Client: The target is the HicB-like antitoxin of toxin-antitoxin system domain-containing protein, from Pseudomonadota.

Target sequence: MKFDPEAYTITIRKEEIDDEILYVGRVAEFPNISVFEEDFETARNLVIDAIKTLKNIADETHSEFPHPYLATSNEFRERASSFS

Starting minibinder: MHEKILEIAAKKAKDREEAGELIWKIAEAYAEIYYPDDPVVEVTVAPFPDKDGEWALISINGEPKLAVLIEEDDDGYYNLEAFEAEDYFAALQ

Co-folded model of the target and the binder:
């Protein structure tokens, strides 16, 4: 499958941290990725950049790399339902 | 769908950053209208595996409520179309 860092499940939440409003970006497939930025799209772009960096490292080390959970429409439907 | 949400979604965005701002404004408007008690608002962005376009799923207190389709038009502007999450999931079949 072709690598597409935008195919991963990226979630942005606005949080107040130390009297500052920040957008927190996370990725379902990479639970240890967290970014904290001042606006929505910057947070999303930094998550995408982090995924690309991890892919480069995996390629250099010949390691397997997680596939996006949203590989099919049924998979996306089940993931969305788990949020309820 | 509430008129206020449709008004925000009808705006064109000149670039991807403005499209993101509009998506967040939709999410906040929805939360303000229906969830007066400081709800947790989340936006999840993922491609539609079998369809053109990019989608944003708006969740309130962990429940998906709206899906917003993001499409670039021929003039380079980004257009938004909001759906109830139930309708979005029905279209995936």
């Amino acid at each position: 499958m072709k690598f597409d860092p935008e195919a991963y499940t990226i979630t942005i939440r606005k949080e107040e941290i130390d009297d500052e409003i920040l957008y927190v970006g996370r990725v379902a497939e990479f639970p240890n990725i967290s970014v904290f930025e001042e606006d929505f799209e910057t947070a999303r772009n930094l998550v995408i950049d982090a995924i690309k960096t991890l892919k480069n490292i995996a390629d250099e080390t010949h390691s397997e790399f997680p596939h996006p959970y949203l590989a099919t429409s049924n998979e996306f439907r089940e993931r969305a339902s788990s949020f309820s | 769908m509430h008129e206020k949400i449709l008004e925000i979604a009808a705006k064109k965005a000149k670039d991807r950053e403005e499209a993101g701002e509009l998506i967040w404004k939709i999410a906040e408007a929805y939360a303000e209208i229906y969830y007066p008690d400081d709800p947790v608002v989340e936006v999840t962005v993922a491609p539609f595996p079998d369809k053109d376009g990019e989608w944003a799923l708006i969740s309130i207190n962990g429940e998906p409520k709206l899906a917003v389709l993001i499409e670039e038009d021929d003039d380079g502007y980004y257009n938004l179309e909001a759906f109830e999450a139930e309708d979005y999931f029905a279209a995936l079949q």

Consultant: All the structures here, and all verdicts on whether binding rises, falls or holds, are computed rather than measured.

Client: The first round changes the binder by E to Q at position 28 and P to K at position 39. What happens?

Consultant: E28 forms a salt bridge with target K14, while P39, in a loop, has no lasting contact. The pair ranks far better and becomes the incumbent, the design that subsequent substitutions build on. The binder shifts: Q28 lies against target F40, and K39 rests on target E16, their backbones hydrogen bonding. The new seating may explain the gain, but neither substitution can be credited alone.

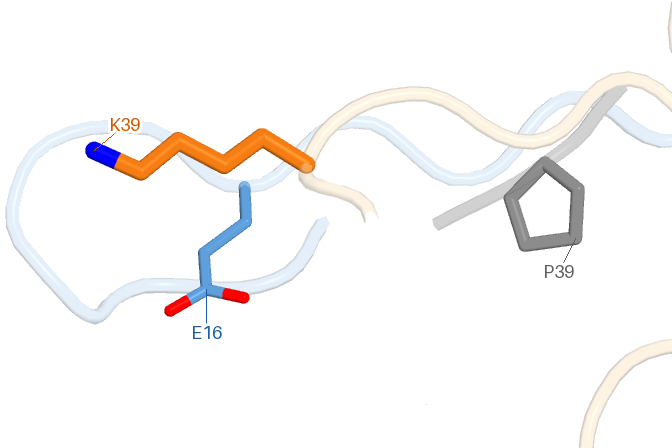
P to K at position 39 near target E16, with the old binder overlaid on the new pose; the old side chain is gray, the new one orange and the target's residues blue. These views use one predicted model apiece and draw its polar contacts as dashes; some don't hold up in repeat predictions, and the text doesn't count them.

Client: What about W to F at position 24 with L to M at position 57?

Consultant: Helical W24 touches target I10, I12, F40 and R44, and L57, on the second strand, touches target F76. This comes out ahead in the prediction, so both are kept. F24 retains all those partners but I12, M57 stays on F76, and binder P64 gains target F76 and R79. Both sites remain hydrophobic, perhaps with a better fit.

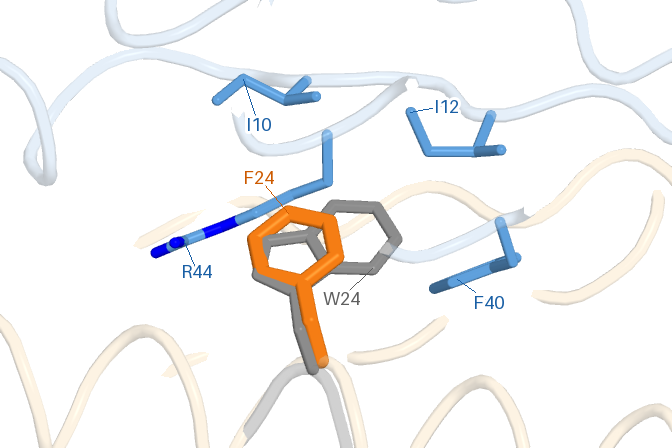
W to F at position 24, with target I10, I12, F40 and R44.

Client: And E to D at position 21 with F to G at position 89?

Consultant: E21 only grazes target R44, whereas F89, in the third helix, sits against target F76, R77 and A80. The result ranks worse. D21 gains a salt bridge to R44, but G89 hardly reaches R77. Losing the ring probably outweighs the new charge pair.

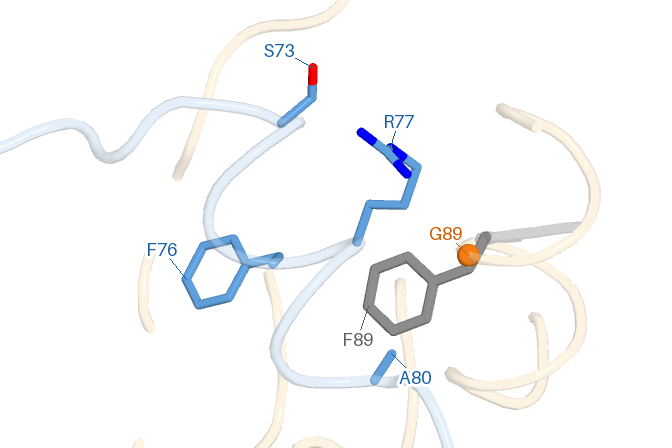
F to G at position 89, with target S73, F76, R77 and A80.

Client: How does Q to E at position 93 fare?

Consultant: Q93, at the binder's end, just brushes target R77. The substitution is predicted to be harmless, and the incumbent stays. E93 makes no lasting contact, so its charge seems too loosely placed to use the arginine.

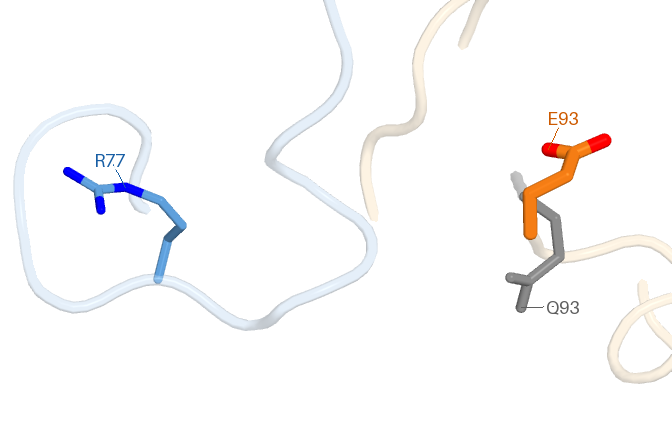
Q to E at position 93, with target R77.

Client: Next is R to H at position 16 with F to E at position 89.

Consultant: R16 skims target D4 and E6, and F89 covers target F76, R77 and A80. The variant comes out behind in the prediction. H16 is just as peripheral, while E89 has no stable hold on the target. A carboxylate is probably a poor replacement for a ring on that largely nonpolar patch.

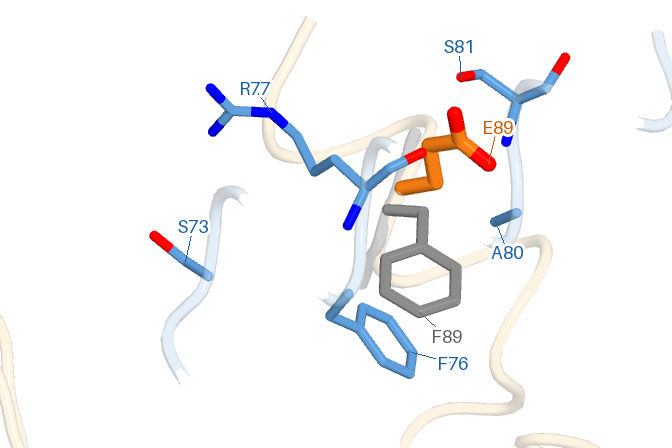
F to E at position 89, with target S73, F76, R77, A80 and S81.

Client: What does D to Q at position 38 do?

Consultant: Loop residue D38 has a backbone hydrogen bond with target K14. The ranking is about level, and D38 stays. Q38 makes the same bond, which presumably depends little on the side chain.

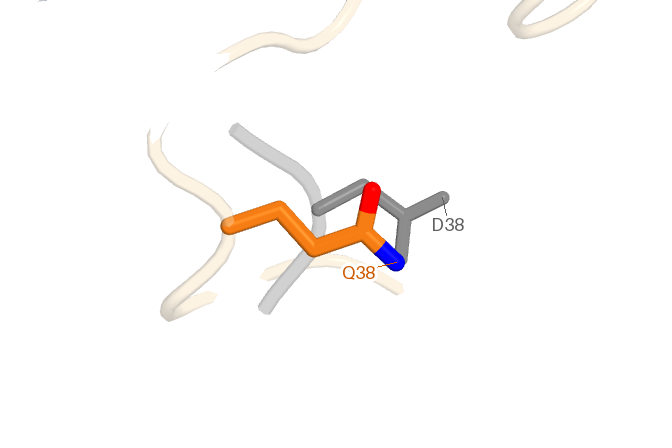
D to Q at position 38 of the binder.

Client: And T to Y at position 44?

Consultant: T44, on the first strand, hydrogen bonds to target T11. Tyrosine is predicted to be harmful. It leans on target T9 and gives up that bond, suggesting that threonine's short reach puts a hydroxyl where the neighboring target strand can use it.

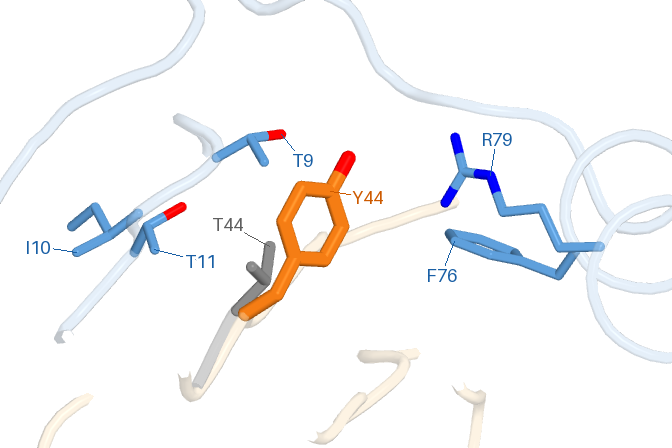
T to Y at position 44, with target T9, I10, T11, F76 and R79.

Client: What of V to Y at position 45 with F to T at position 48?

Consultant: V45 pairs its backbone with target I10, and F48 lies against target S73 and F76. Together the substitutions rank worse. Y45 keeps the pairing and adds a hydrogen bond to the backbone of target E6, while T48 touches target T72, S73 and F76. Those contacts don't explain the drop, though threonine may cover F76 less well than a ring.

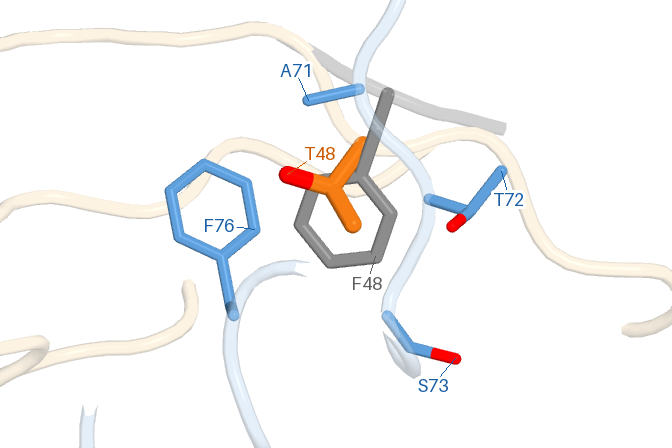
F to T at position 48, with target A71, T72, S73 and F76.

Client: How about F to D at position 24?

Consultant: F24 nestles against target I10, F40 and R44. This one comes out far behind in the prediction. The binder shifts, with D24 hydrogen bonding to target Y23 and still touching F40. The salt bridge from binder E17 to target K52 goes, as does binder Q28's contact with F40. A small charged group likely cannot replace the hydrophobic anchor that either aromatic residue provides.

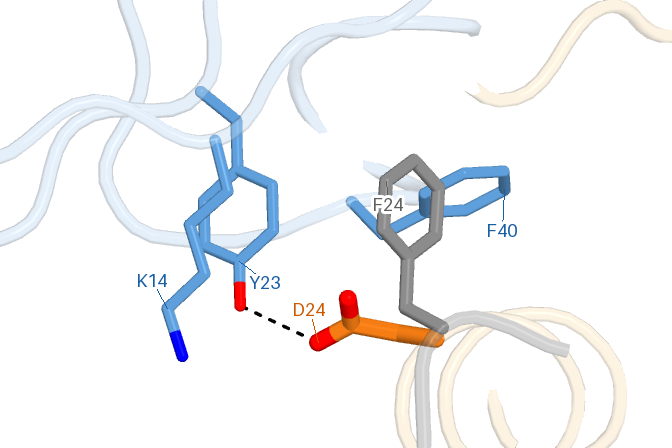
F to D at position 24, with target K14, Y23 and F40 and the old binder overlaid on the new pose.

Client: Then E to R at position 42 with G to Q at position 62?

Consultant: E42 touches target T11 and forms a salt bridge with target R13, while G62 grazes target R79 and F83. The pair is predicted to be harmless but is not adopted. R42 still lies along R13, and Q62 only brushes R79. The salt bridge appears dispensable, at least in this combination.

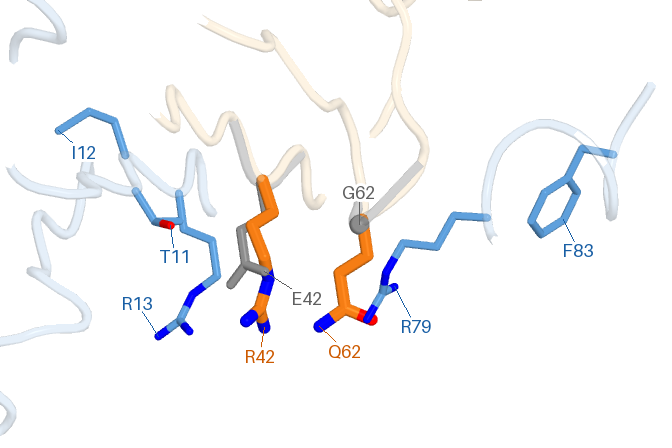
E to R at position 42 and G to Q at position 62, with target T11, I12, R13, R79 and F83.

Client: What happens with V to S at position 41?

Consultant: V41, on the first strand, pairs its backbone with target K14 and also rests against it. Serine ranks about the same, leaving the incumbent in place. The backbone bond survives without the packing, and binder K39 gains a salt bridge to target E16, which may compensate.

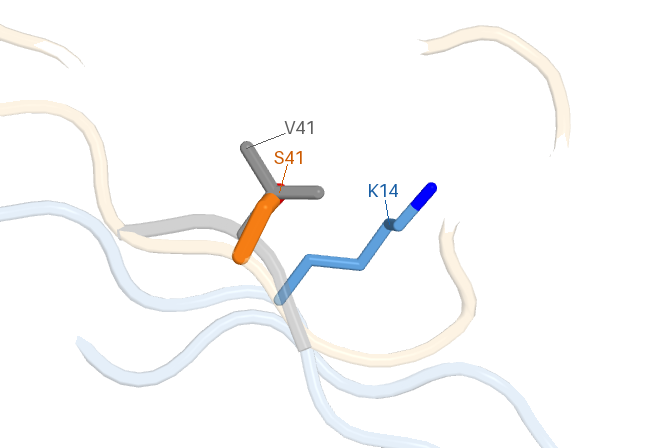
V to S at position 41, with target K14.

Client: And R to K at position 16 with M to L at position 57?

Consultant: R16 is at the fringe of target D4 and E6, and M57 contacts target F76. The combination ranks worse. K16 forms a salt bridge with D4 and L57 still meets F76, but binder A46 loses target T9 and F76, and binder E17 loses target K52. Methionine may support the surrounding packing better, though this round doesn't isolate it.

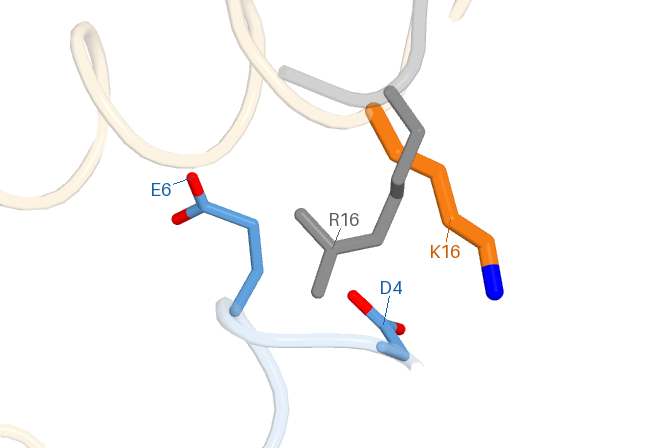
R to K at position 16, with target D4 and E6.

Client: What about V to K at position 43 with D to H at position 50?

Consultant: V43 pairs its backbone with target I12 and touches target F40, while D50 scarcely meets target S73. These are predicted to be harmful together. K43 keeps both contacts and H50 grazes target R77, but binder A46, F48 and P49 each lose some packing. A charge beside F40 may be unwelcome, or the stretch near position 50 may be disturbed.

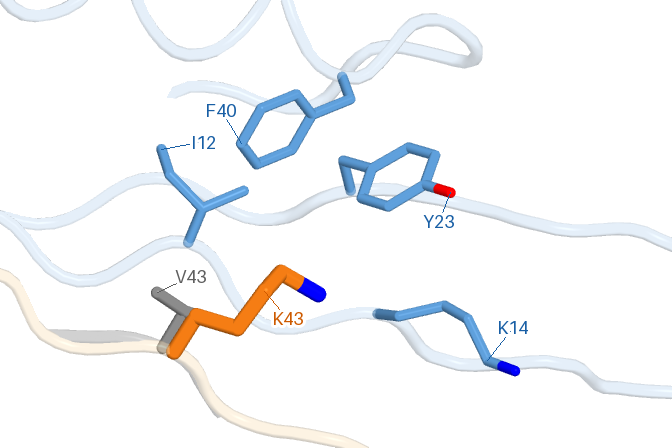
V to K at position 43, with target I12, K14, Y23 and F40.

Client: How do N to F at position 61 and F to N at position 89 fare?

Consultant: N61 lightly touches target F83, and F89 lies on target F76, R77 and A80. The design comes out behind in the prediction. F61 merely brushes target R13, and N89 only skims target R77 and S81. The added ring apparently finds nothing to make up for the one removed.

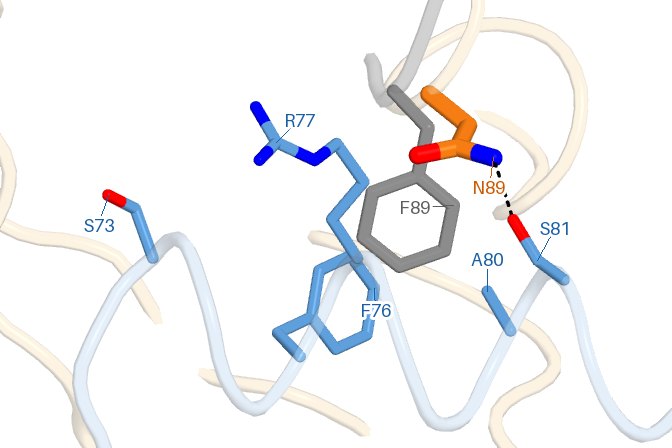
F to N at position 89, with target S73, F76, R77, A80 and S81.

Client: And P to F at position 47 with F to E at position 89?

Consultant: P47 sits on target A7, and F89 on that same helical patch. This ranks worse than the incumbent. F47 still meets A7, while E89 keeps target R77 but loses F76 and A80. Lost nonpolar contact is a likely cause, though removing the proline could contribute.

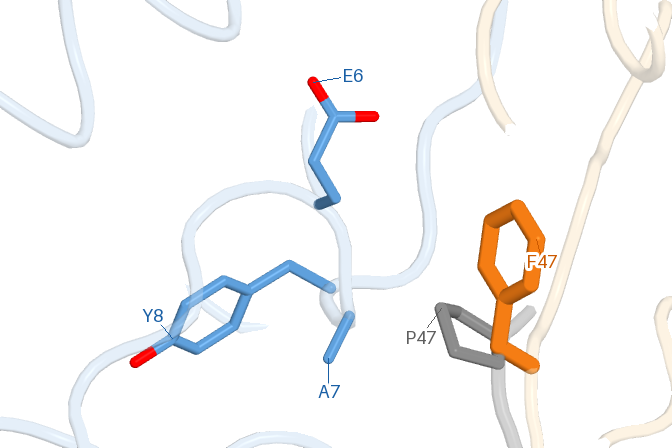
P to F at position 47, with target E6, A7 and Y8.

Client: What does M to F at position 57 do?

Consultant: M57 rests against target F76. The substitution is predicted to be harmful. F57 keeps F76 and adds target S73, so the contacts offer no explanation. Perhaps a flexible, unbranched side chain fits this space better than a rigid ring.

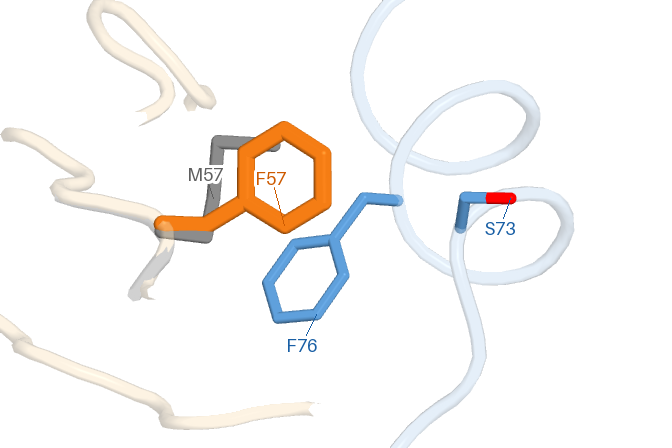
M to F at position 57, with target S73 and F76.

Client: And V to Y at position 41?

Consultant: V41 holds target K14 through both backbone pairing and packing. Tyrosine comes out ahead in the prediction and joins the incumbent. Y41 keeps both interactions, while binder V40 loses target R13. No new contact accounts for the gain, but the ring may cover the lysine's long hydrocarbon stem in a way that neither valine nor serine can.

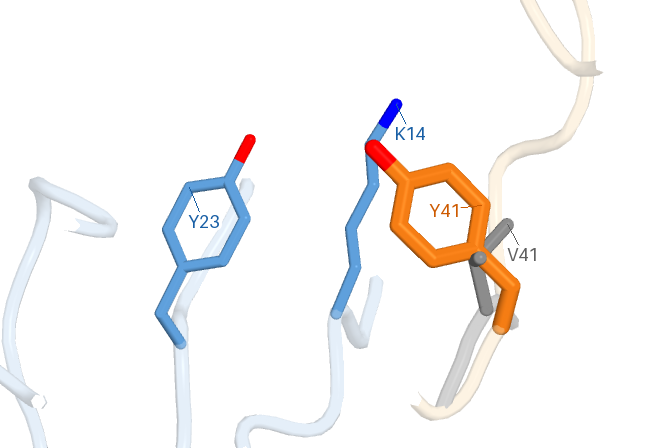
V to Y at position 41, with target K14 and Y23.

Client: Which design is best overall?

Consultant: The one carrying F24, Q28, K39, Y41 and M57. It ranks far better than the start, and its interface is predicted with confidence.

Final sequence: MHEKILEIAAKKAKDREEAGELIFKIAQAYAEIYYPDDKVYEVTVAPFPDKDGEWAMISINGEPKLAVLIEEDDDGYYNLEAFEAEDYFAALQ

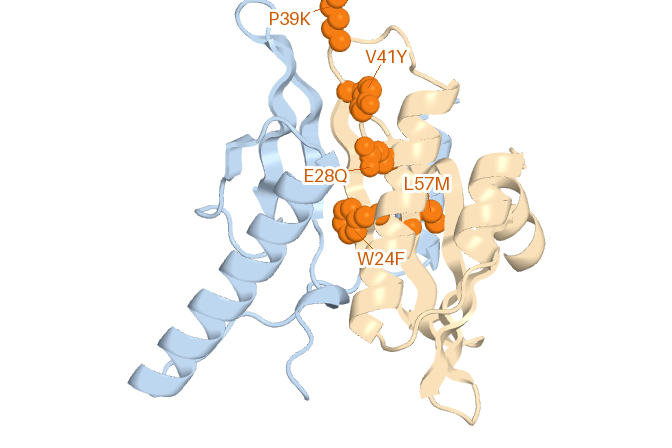
The final complex, with the target pale blue, the binder pale orange and side chains that differ from the start as orange spheres.

Client: So what does this target want from a binder?

Consultant: The predictions favor a strand whose positions 41, 43 and 45 pair their backbones with target K14, I12 and I10. Along it, they prefer tyrosine at 41 and a short hydrogen-bonding threonine at 44, facing target T11, with valines retained at 43 and 45.

They also favor covering two hydrophobic patches. Target I10 and F40 take an aromatic residue at binder position 24, with neutral Q28 alongside. The target helix around F76 takes rings at binder positions 48 and 89 and a flexible methionine at 57, although the evidence for 28, 48 and 89 comes only from paired substitutions.

Binder positions 38, 42, 62 and 93 tolerate the changes tried, and an extra salt bridge is no guarantee of better predicted binding. The things to avoid are aspartate at 24, a bulky ring at 44 or 57, and probably a charge at 43 or a tiny or polar residue at 89.